# Mutating a nanobody against acyl carrier protein

The target was the acyl carrier protein of *Rhodothalassium salexigens*.

Target sequence: MTDLTDLLGDILRLPASQISDATTMADTDSWDSLAHMDLMGALEETYEITLSADDMVEMTSVAAIRSVLAQHGVAGS

Starting nanobody, numbered sequentially: EVQLVESGGGLVQAGESLRLSCAASGSISPIYISGWYRQPPGKQREGVAAIKSDDGTGYAESVKGRFAISKANAKNTVYLQMNSLRPEDTAVYYCKVLDNYGSYWGQGTQVTVSS

The predicted pose of the binder on its target:
């Protein structure tokens, strides 16, 4: 299905090869508020989940995104 | 249930300005992030601008320096000031809001910029 790094690459306008679990919003200029909003919507649509505000505040790195997705039963399924 | 009501669209000439408003009603849940998307005729919907609860913003490259997003938290309202409008900005503009319960879309407001 859609790989998380491919999805992030599309939204952040970065090659997927430059995206790792260590990638953070703070270290990535293209990960601004619009990109974050795009990402939250894309994750909800792709994985058919609903993210809370607490989830969205936490999801400021790829590792954190994977963790929140796992809490919703997505990652490693 | 949250309902979003957009206003401020219309027909203008290139170089003019419009200010869009999006008021959220029926909800008192804090809004985490809100913003604007647009769908040009015959094209896919695209992101325009967003503002987070901490006032962090983001803009599409095509609108940077021309559009400004702002919010009035007491009114649960987000604004898009659109200056120096171009025919390419012609689209249906949609408000999007994310709160604790999910994401919400407005019904859209038409913006038409004639040359």
């Amino acid at each position: 299905m859609t790989d998380l790094t491919d999805l992030l690459g599309d939204i952040l306008r970065l090659p997927a090869s430059q995206i790792s679990d260590a990638t953070t919003m703070a270290d990535t200029d293209s990960w601004d508020s619009l990109a974050h909003m795009d990402l939250m919507g894309a994750l909800e649509e792709t994985y058919e989940i609903t993210l809370s505000a607490d989830d969205m505040v936490e999801m400021t790195s790829v590792a954190a995104i994977r963790s929140v997705l796992a809490q919703h039963g997505v990652a490693g399924s | 249930e949250v309902q979003l009501v957009e206003s401020g669209g219309g027909l203008v000439q290139a170089g003019e300005s419009l200010r869009l408003s999006c008021a959220a009603s029926g909800s008192i849940s804090p809004i985490y992030i809100s913003g604007w998307y647009r769908q040009p005729p015959g094209k896919q919907r695209e992101g325009v601008a967003a503002i987070k609860s901490d006032d962090g913003t983001g803009y599409a490259e095509s609108v940077k320096g021309r559009f400004a997003i702002s919010k009035a938290n007491a009114k649960n309202t987000v604004y898009l000031q659109m200056n120096s409008l171009r025919p390419e900005d012609t689209a249906v503009y949609y408000c999007k809001v994310l709160d604790n319960y999910g994401s919400y879309w407005g019904q859209g407001t038409q913006v038409t910029v004639s040359s």

All structures here were computed rather than measured, so every effect on binding is a prediction.

## Candidate 1

The binder mutations G58L and G102N replaced a CDR2 glycine that grazed target D32, S33 and L34, and a CDR3 glycine with no steady contact. The pair was predicted to strongly destabilize the complex, so the starting design remained the baseline. No reliable pose emerged, perhaps because leucine needed more room than position 58 offered.

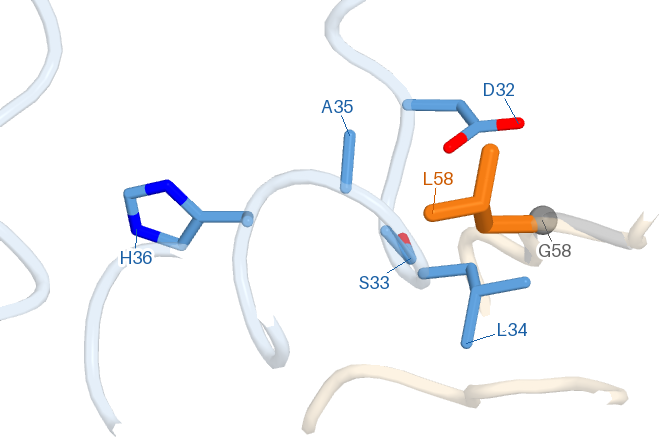
G58L overlaid on the baseline pose near target D32, S33 and L34, with the old residue gray, the new one orange and target residues blue. Throughout, dashed lines are the polar contacts of just the one model drawn; the description keeps to bonds found in a majority of the models.

## Candidate 2

G35I changed a CDR1 glycine lightly touching target M37, and L98D a CDR3 leucine resting against target M37, M40 and M56. Severe destabilization was predicted, and the binder could not be placed confidently. Burying a charge among methionines was probably costly, though isoleucine may also have crowded the site.

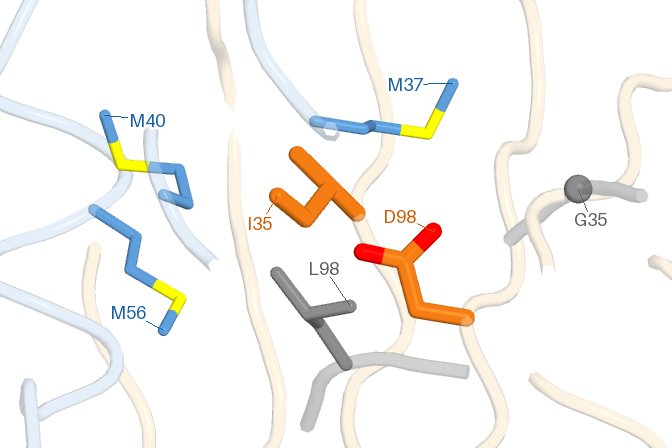
L98D and G35I beside target M37, M40 and M56.

## Candidate 3

Y32G removed a CDR1 ring that hydrogen-bonded to target H36 and packed against H36, A53, M56 and V57. D99T and N100D changed CDR3 residues that skimmed the target around L51 and A53. Together they were predicted to stabilize the complex and became the baseline.

Binder D100 now met target S52 and hydrogen-bonded to the A53 backbone, while G32 and T99 made only faint contact. Binder K52 reached target H36, and Y59 gained a backbone hydrogen bond to target D32. Losing the ring may have let the loops settle differently.

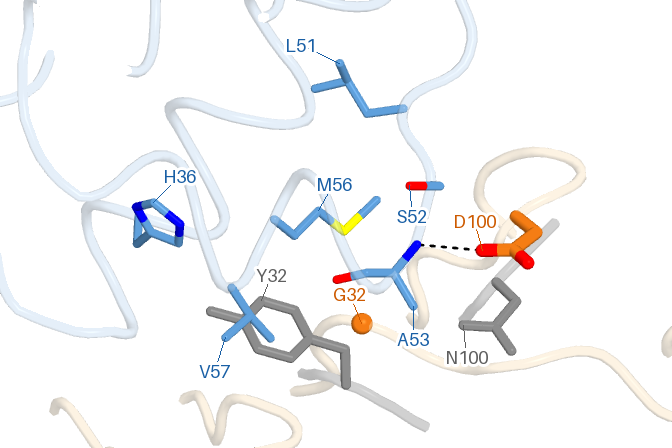
N100D and Y32G with target H36, S52, A53 and M56.

## Candidate 4

G35M enlarged the glycine beside target M37, and L98E put an acid where leucine had met target M37, M40 and M56. The complex was predicted to be much less stable, with no dependable pose. Crowding and buried charge were again plausible causes.

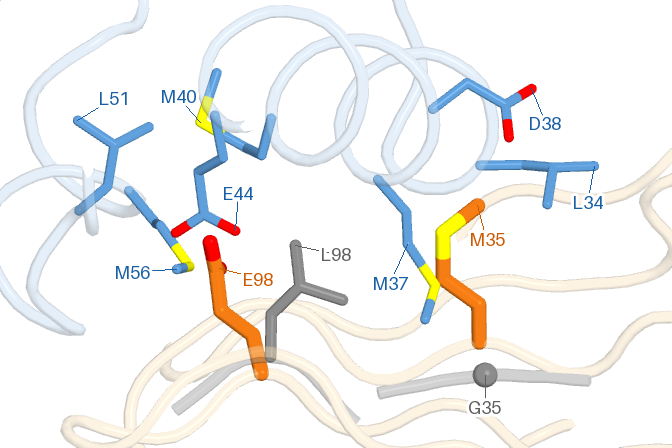
L98E and G35M overlaid on the baseline pose near target M37, M40 and M56.

## Candidate 5

G35N altered the same glycine by target M37, while D100N neutralized the aspartate contacting target S52 and A53. This was predicted to destabilize the complex sharply, leaving its geometry uncertain. Every replacement at binder position 35 had fared badly, suggesting limited space, although none was tested alone.

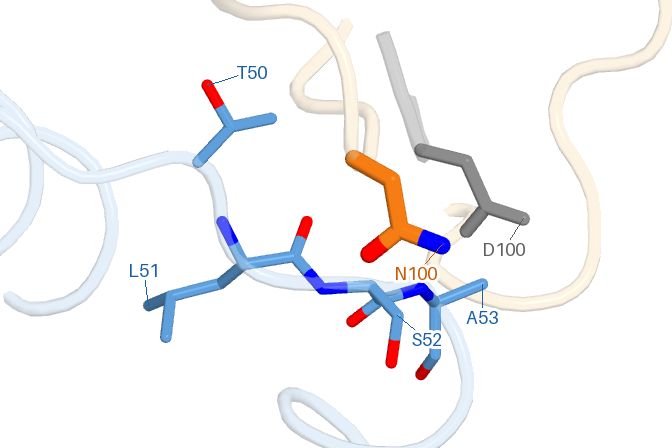
D100N overlaid on the baseline pose near target S52 and A53.

## Candidate 6

K52F replaced the CDR2 lysine lying against target H36, and T99D reverted a threonine that brushed target T50, L51 and M56. The prediction was a less stable complex. Phenylalanine reached target H36, M56 and V57, but binder Y59 lost its bond to target D32, and L98 its packing with target M40. The rigid ring may have nudged the binder out of position.

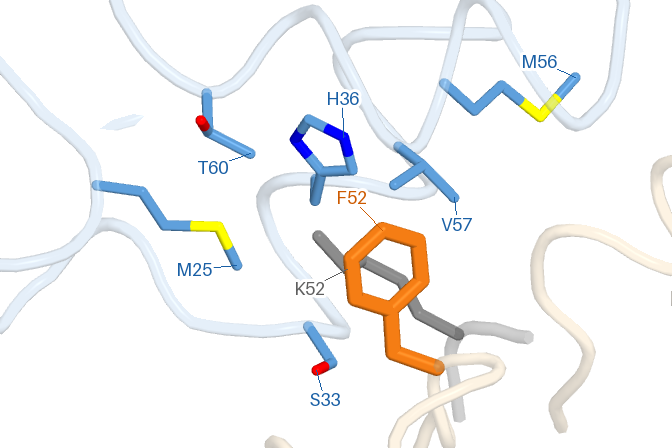
K52F among target H36, M56 and V57.

## Candidate 7

G32K, G58A and G102Y added side chains to glycines that lightly touched the target at A53 and M56, D32 through L34, and T50, respectively. They were predicted to greatly destabilize the complex. Without a trustworthy pose, contacts could not explain why, though the loops may have needed glycine's small size or flexibility.

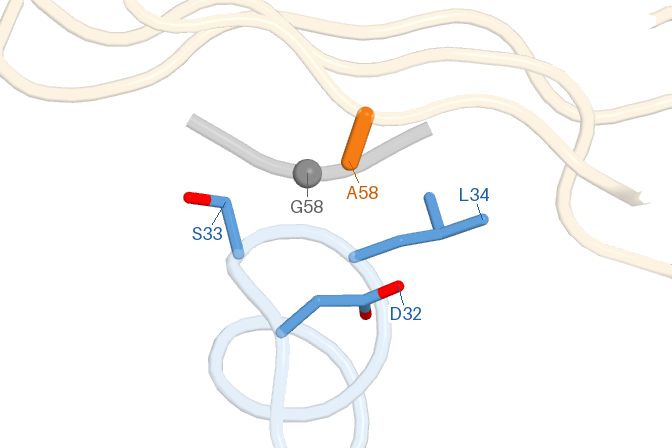
G58A next to target D32, S33 and L34.

## Candidate 8

G32M lengthened the residue grazing target A53 and M56, and A50I enlarged a CDR2 alanine nestled against target S33, L34 and M37. A large predicted loss of stability followed, with no convincing pose. Branched isoleucine may have overfilled a space suited to a methyl group.

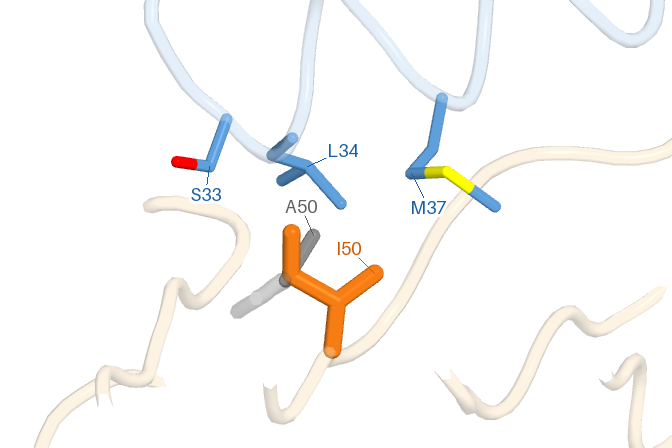
A50I against target S33, L34 and M37.

## Candidate 9

G32Y restored tyrosine where glycine skimmed target A53 and M56, and K52L replaced the lysine on target H36. The combination was predicted to destabilize the complex. Tyrosine met target A53 and V57, and leucine met S33, but the Y59 bond to target D32 and D100's packing with target S52 disappeared. The returning ring possibly undid the fit gained in candidate 3.

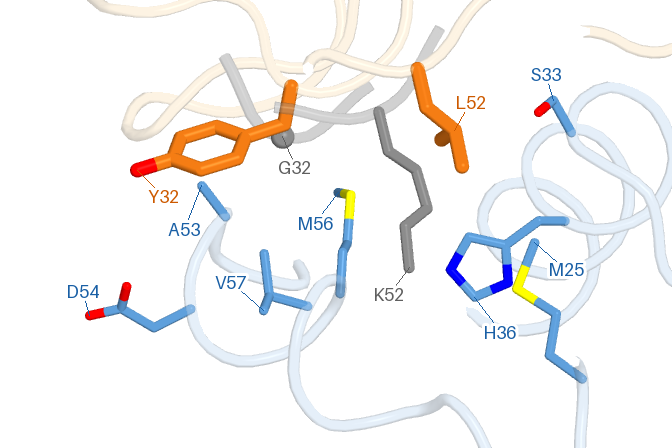
K52L and G32Y with target S33, H36, A53 and V57.

## Candidate 10

G32I replaced the glycine near target A53 and M56, and D100N the aspartate engaging target S52 and A53. Predicted stability fell. Isoleucine packed against target A53 and M56, while asparagine touched A53 without the hydrogen bond. Binder K52 and Y59 lost their contacts with target H36 and D32, again suggesting that bulk at position 32 disturbed other parts of the interface.

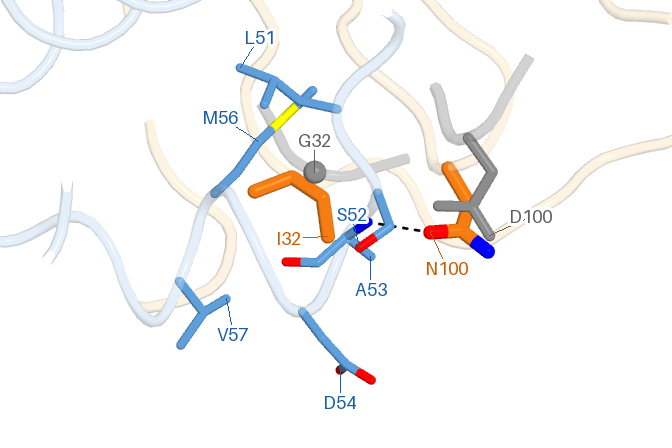
D100N and G32I near target S52, A53 and M56.

## Candidate 11

In CDR2, T57V changed a residue with a backbone hydrogen bond to target S33, and G58M the glycine bordering target D32 through L34. These were predicted to destabilize the complex severely. No clear pose formed, plausibly because methionine could not fit at position 58.

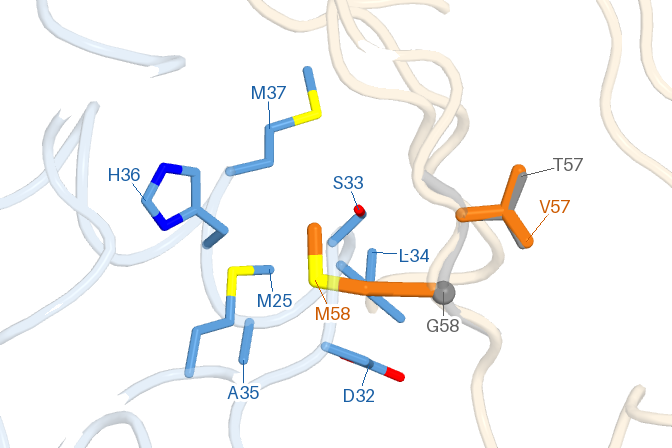
G58M and T57V overlaid on the baseline pose near target D32, S33 and L34.

## Candidate 12

P30K replaced a CDR1 proline brushing target A53, and G58A added a methyl group beside target D32, S33 and L34. The candidate was predicted to destabilize the complex.

Lysine packed against target A53 and formed a salt bridge with target D54, and alanine pressed against its three neighbours. However, binder T57 and Y59 lost their backbone hydrogen bonds, and K96 left target M37. Even a methyl group may have wedged the chains apart.

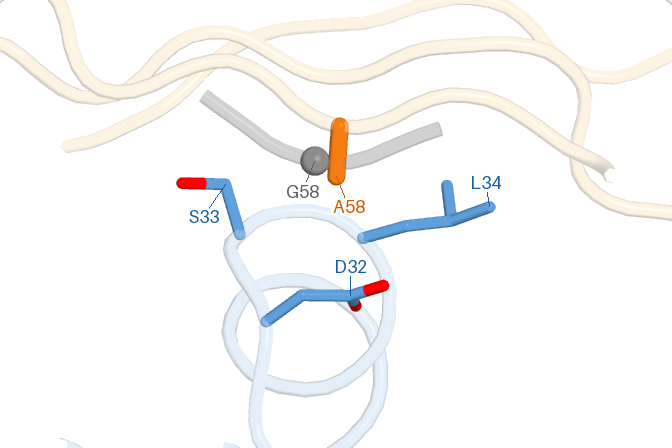
G58A alongside target D32, S33 and L34.

## Candidate 13

G58P changed the glycine by target D32 through L34, L98I the leucine on target M37, M40 and M56, and S103M a CDR3 serine grazing target E44. Strong destabilization was predicted, and the pose was unresolved. Proline's constrained backbone or isoleucine's different branching could each have spoiled the fit.

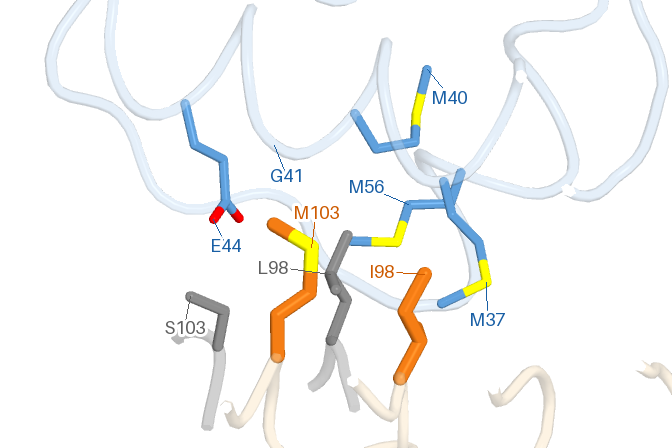
L98I and S103M with target M37, M40, E44 and M56.

## Candidate 14

I33L reshaped a CDR1 side chain lying against target S33, H36 and M37, while T57L replaced the threonine with a backbone hydrogen bond to target S33. The pair was predicted to stabilize the complex and was carried forward.

Binder L33 contacted target H36, M37, M40 and M56, and L57 kept the bond to target S33 while adding one between the two backbones. Leucine branches farther from the backbone than isoleucine, which may have helped L33 reach the methionines.

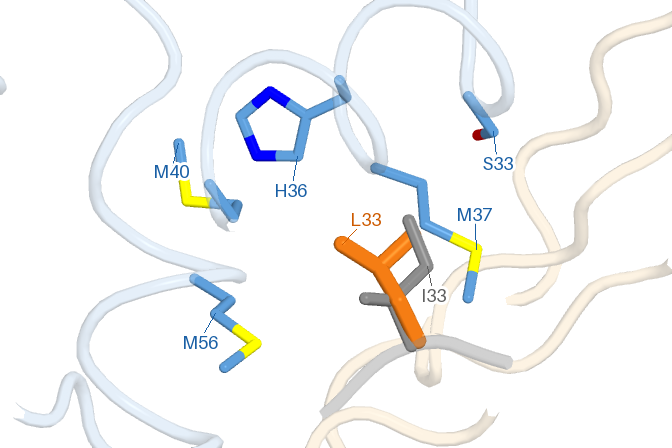
I33L among target S33, H36, M37, M40 and M56.

## Candidate 15

K52L replaced a lysine now touching target M25 and H36, and G56K a CDR2 glycine with a backbone hydrogen bond to target S33. A more stable complex was predicted, making this the baseline.

Binder L52 packed against target H36, M56 and V57, while K56 covered target M25 and kept the backbone bond. Binder D54 gained contact with target V57, though L57 lost one bond to target S33. Leucine probably suited this largely nonpolar patch. Its different showing in candidate 9 suggested that the surrounding residues mattered.

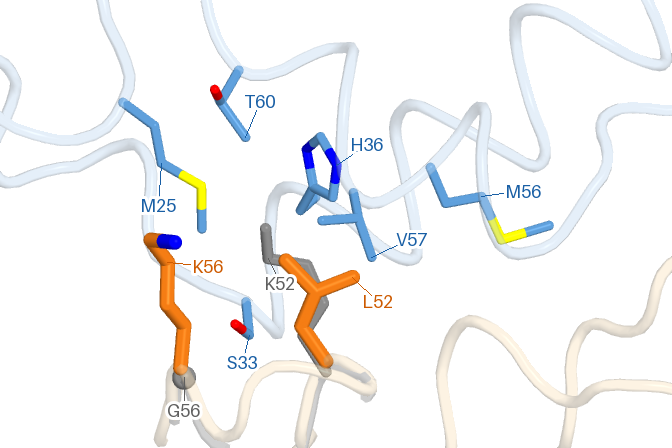
K52L and G56K with target M25, S33, H36, M56 and V57.

## Candidate 16

G32H changed the glycine near target A53 and M56, D54G the CDR2 aspartate on target V57, and L98Y the leucine on target M37 and M56. They were predicted to destabilize the complex substantially.

Histidine met target A53 and V57, and tyrosine packed broadly and hydrogen-bonded to the backbone of target M37 and G41. Yet binder G54 lost steady contact, L52 left target M56 while gaining M25, and Y59 lost its bond. The larger rings may have displaced the existing fit.

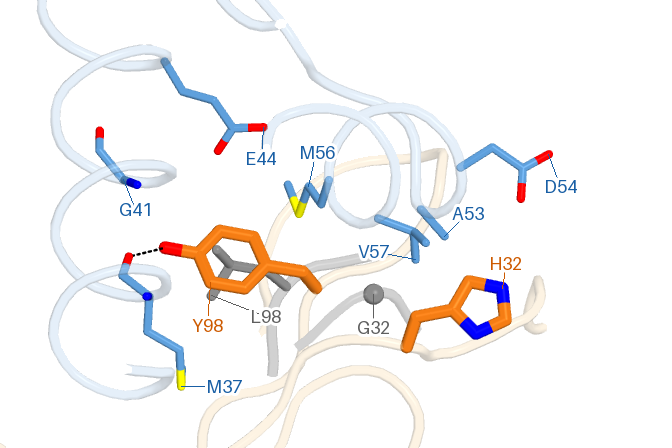
L98Y and G32H near target M37, G41, A53 and V57.

## Candidate 17

L52G removed the leucine on target H36, M56 and V57, D54N neutralized the aspartate on target V57, and V97S changed a CDR3 valine grazing target M37. Predicted stability dropped steeply. The new residues made little or no contact, binder L33 lost target M40 and M56, and L57 lost its backbone bond. Emptying position 52 likely loosened the neighbouring packing.

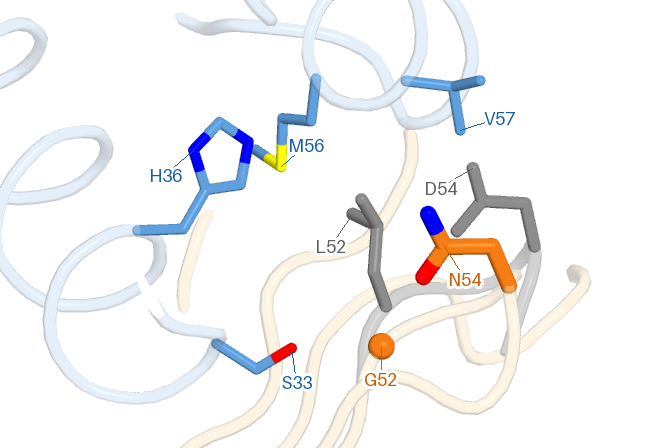
L52G and D54N beside target H36, M56 and V57.

## Candidate 18

L33I reverted the leucine contacting target H36, M37, M40 and M56, and K56G the lysine engaging target M25 and S33. Together they were predicted to destabilize the complex. Isoleucine kept the same partners, glycine kept the backbone bond, and binder L57 regained a bond to target S33. Lost packing, between binder position 56 and target M25 and between L52 and target M56, may have outweighed that gain.

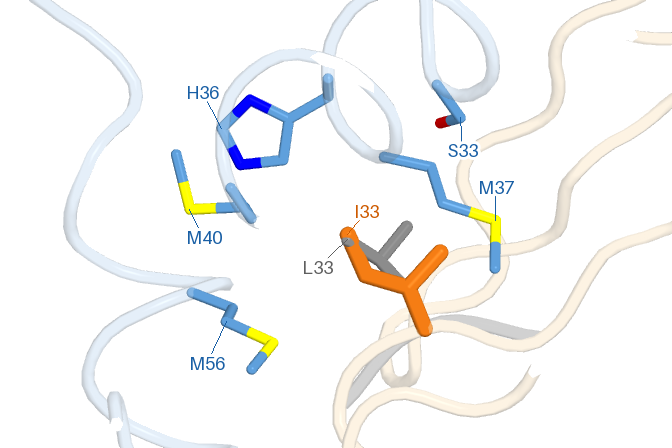
L33I with target H36, M37, M40 and M56.

## Candidate 19

S34A changed a CDR1 serine skimming target M37, G58I the glycine by target D32 through L34, and L98V the leucine on target M37 and M56. The complex was predicted to be far less stable, and no credible pose emerged. Crowding at position 58 and shorter reach at 98 were both possible causes.

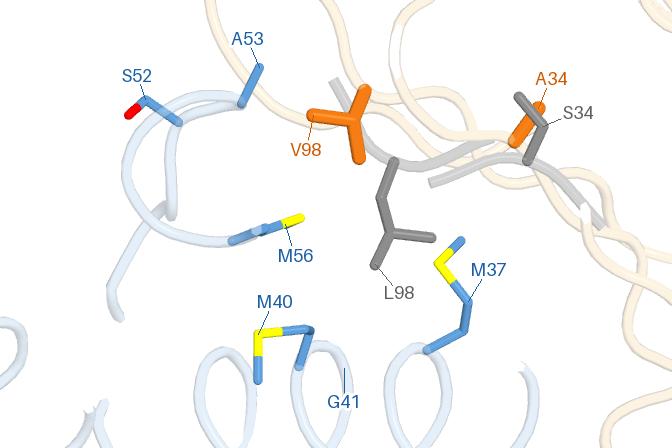
L98V and S34A near target M37, M40 and M56.

## What the target favored

Candidate 15 was the best design, predicted to form a far more stable complex than the starting nanobody. It carried Y32G, I33L, K52L, G56K, T57L, D99T and N100D.

Final sequence: EVQLVESGGGLVQAGESLRLSCAASGSISPIGLSGWYRQPPGKQREGVAAILSDDKLGYAESVKGRFAISKANAKNTVYLQMNSLRPEDTAVYYCKVLTDYGSYWGQGTQVTVSS

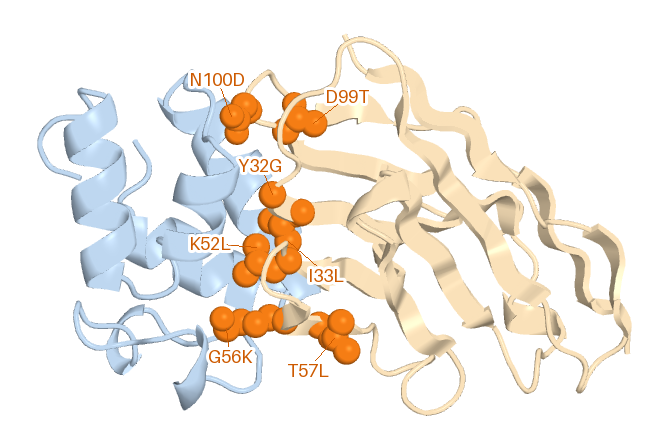
The final complex, with the target pale blue, the binder pale orange and side chains that differ from the start as orange spheres.

The predictions favored leucines at binder positions 33, 52 and 98, covering the largely nonpolar patch of target H36, M37, M40, M56 and V57. Binder Y37, K96 and the small A50 also packed around target M37, while the long K56 side chain reached target M25 and D54 met target V57.

Hydrogen bonds framed this core. Binder K56, L57 and Y59 made backbone bonds with target S33 and D32, framework Y37 bonded to target D38, and D100 to the backbone of target A53.

The predictions also favored glycine at binder positions 32, 35 and 58. They disfavored candidates that enlarged A50, emptied position 52, or replaced L98 with an acid, a ring or a differently branched side chain. Because mutations came in groups, these individual preferences remained inferences. Added contacts were generally a poor trade when the backbone hydrogen bond to target D32 was lost along the way.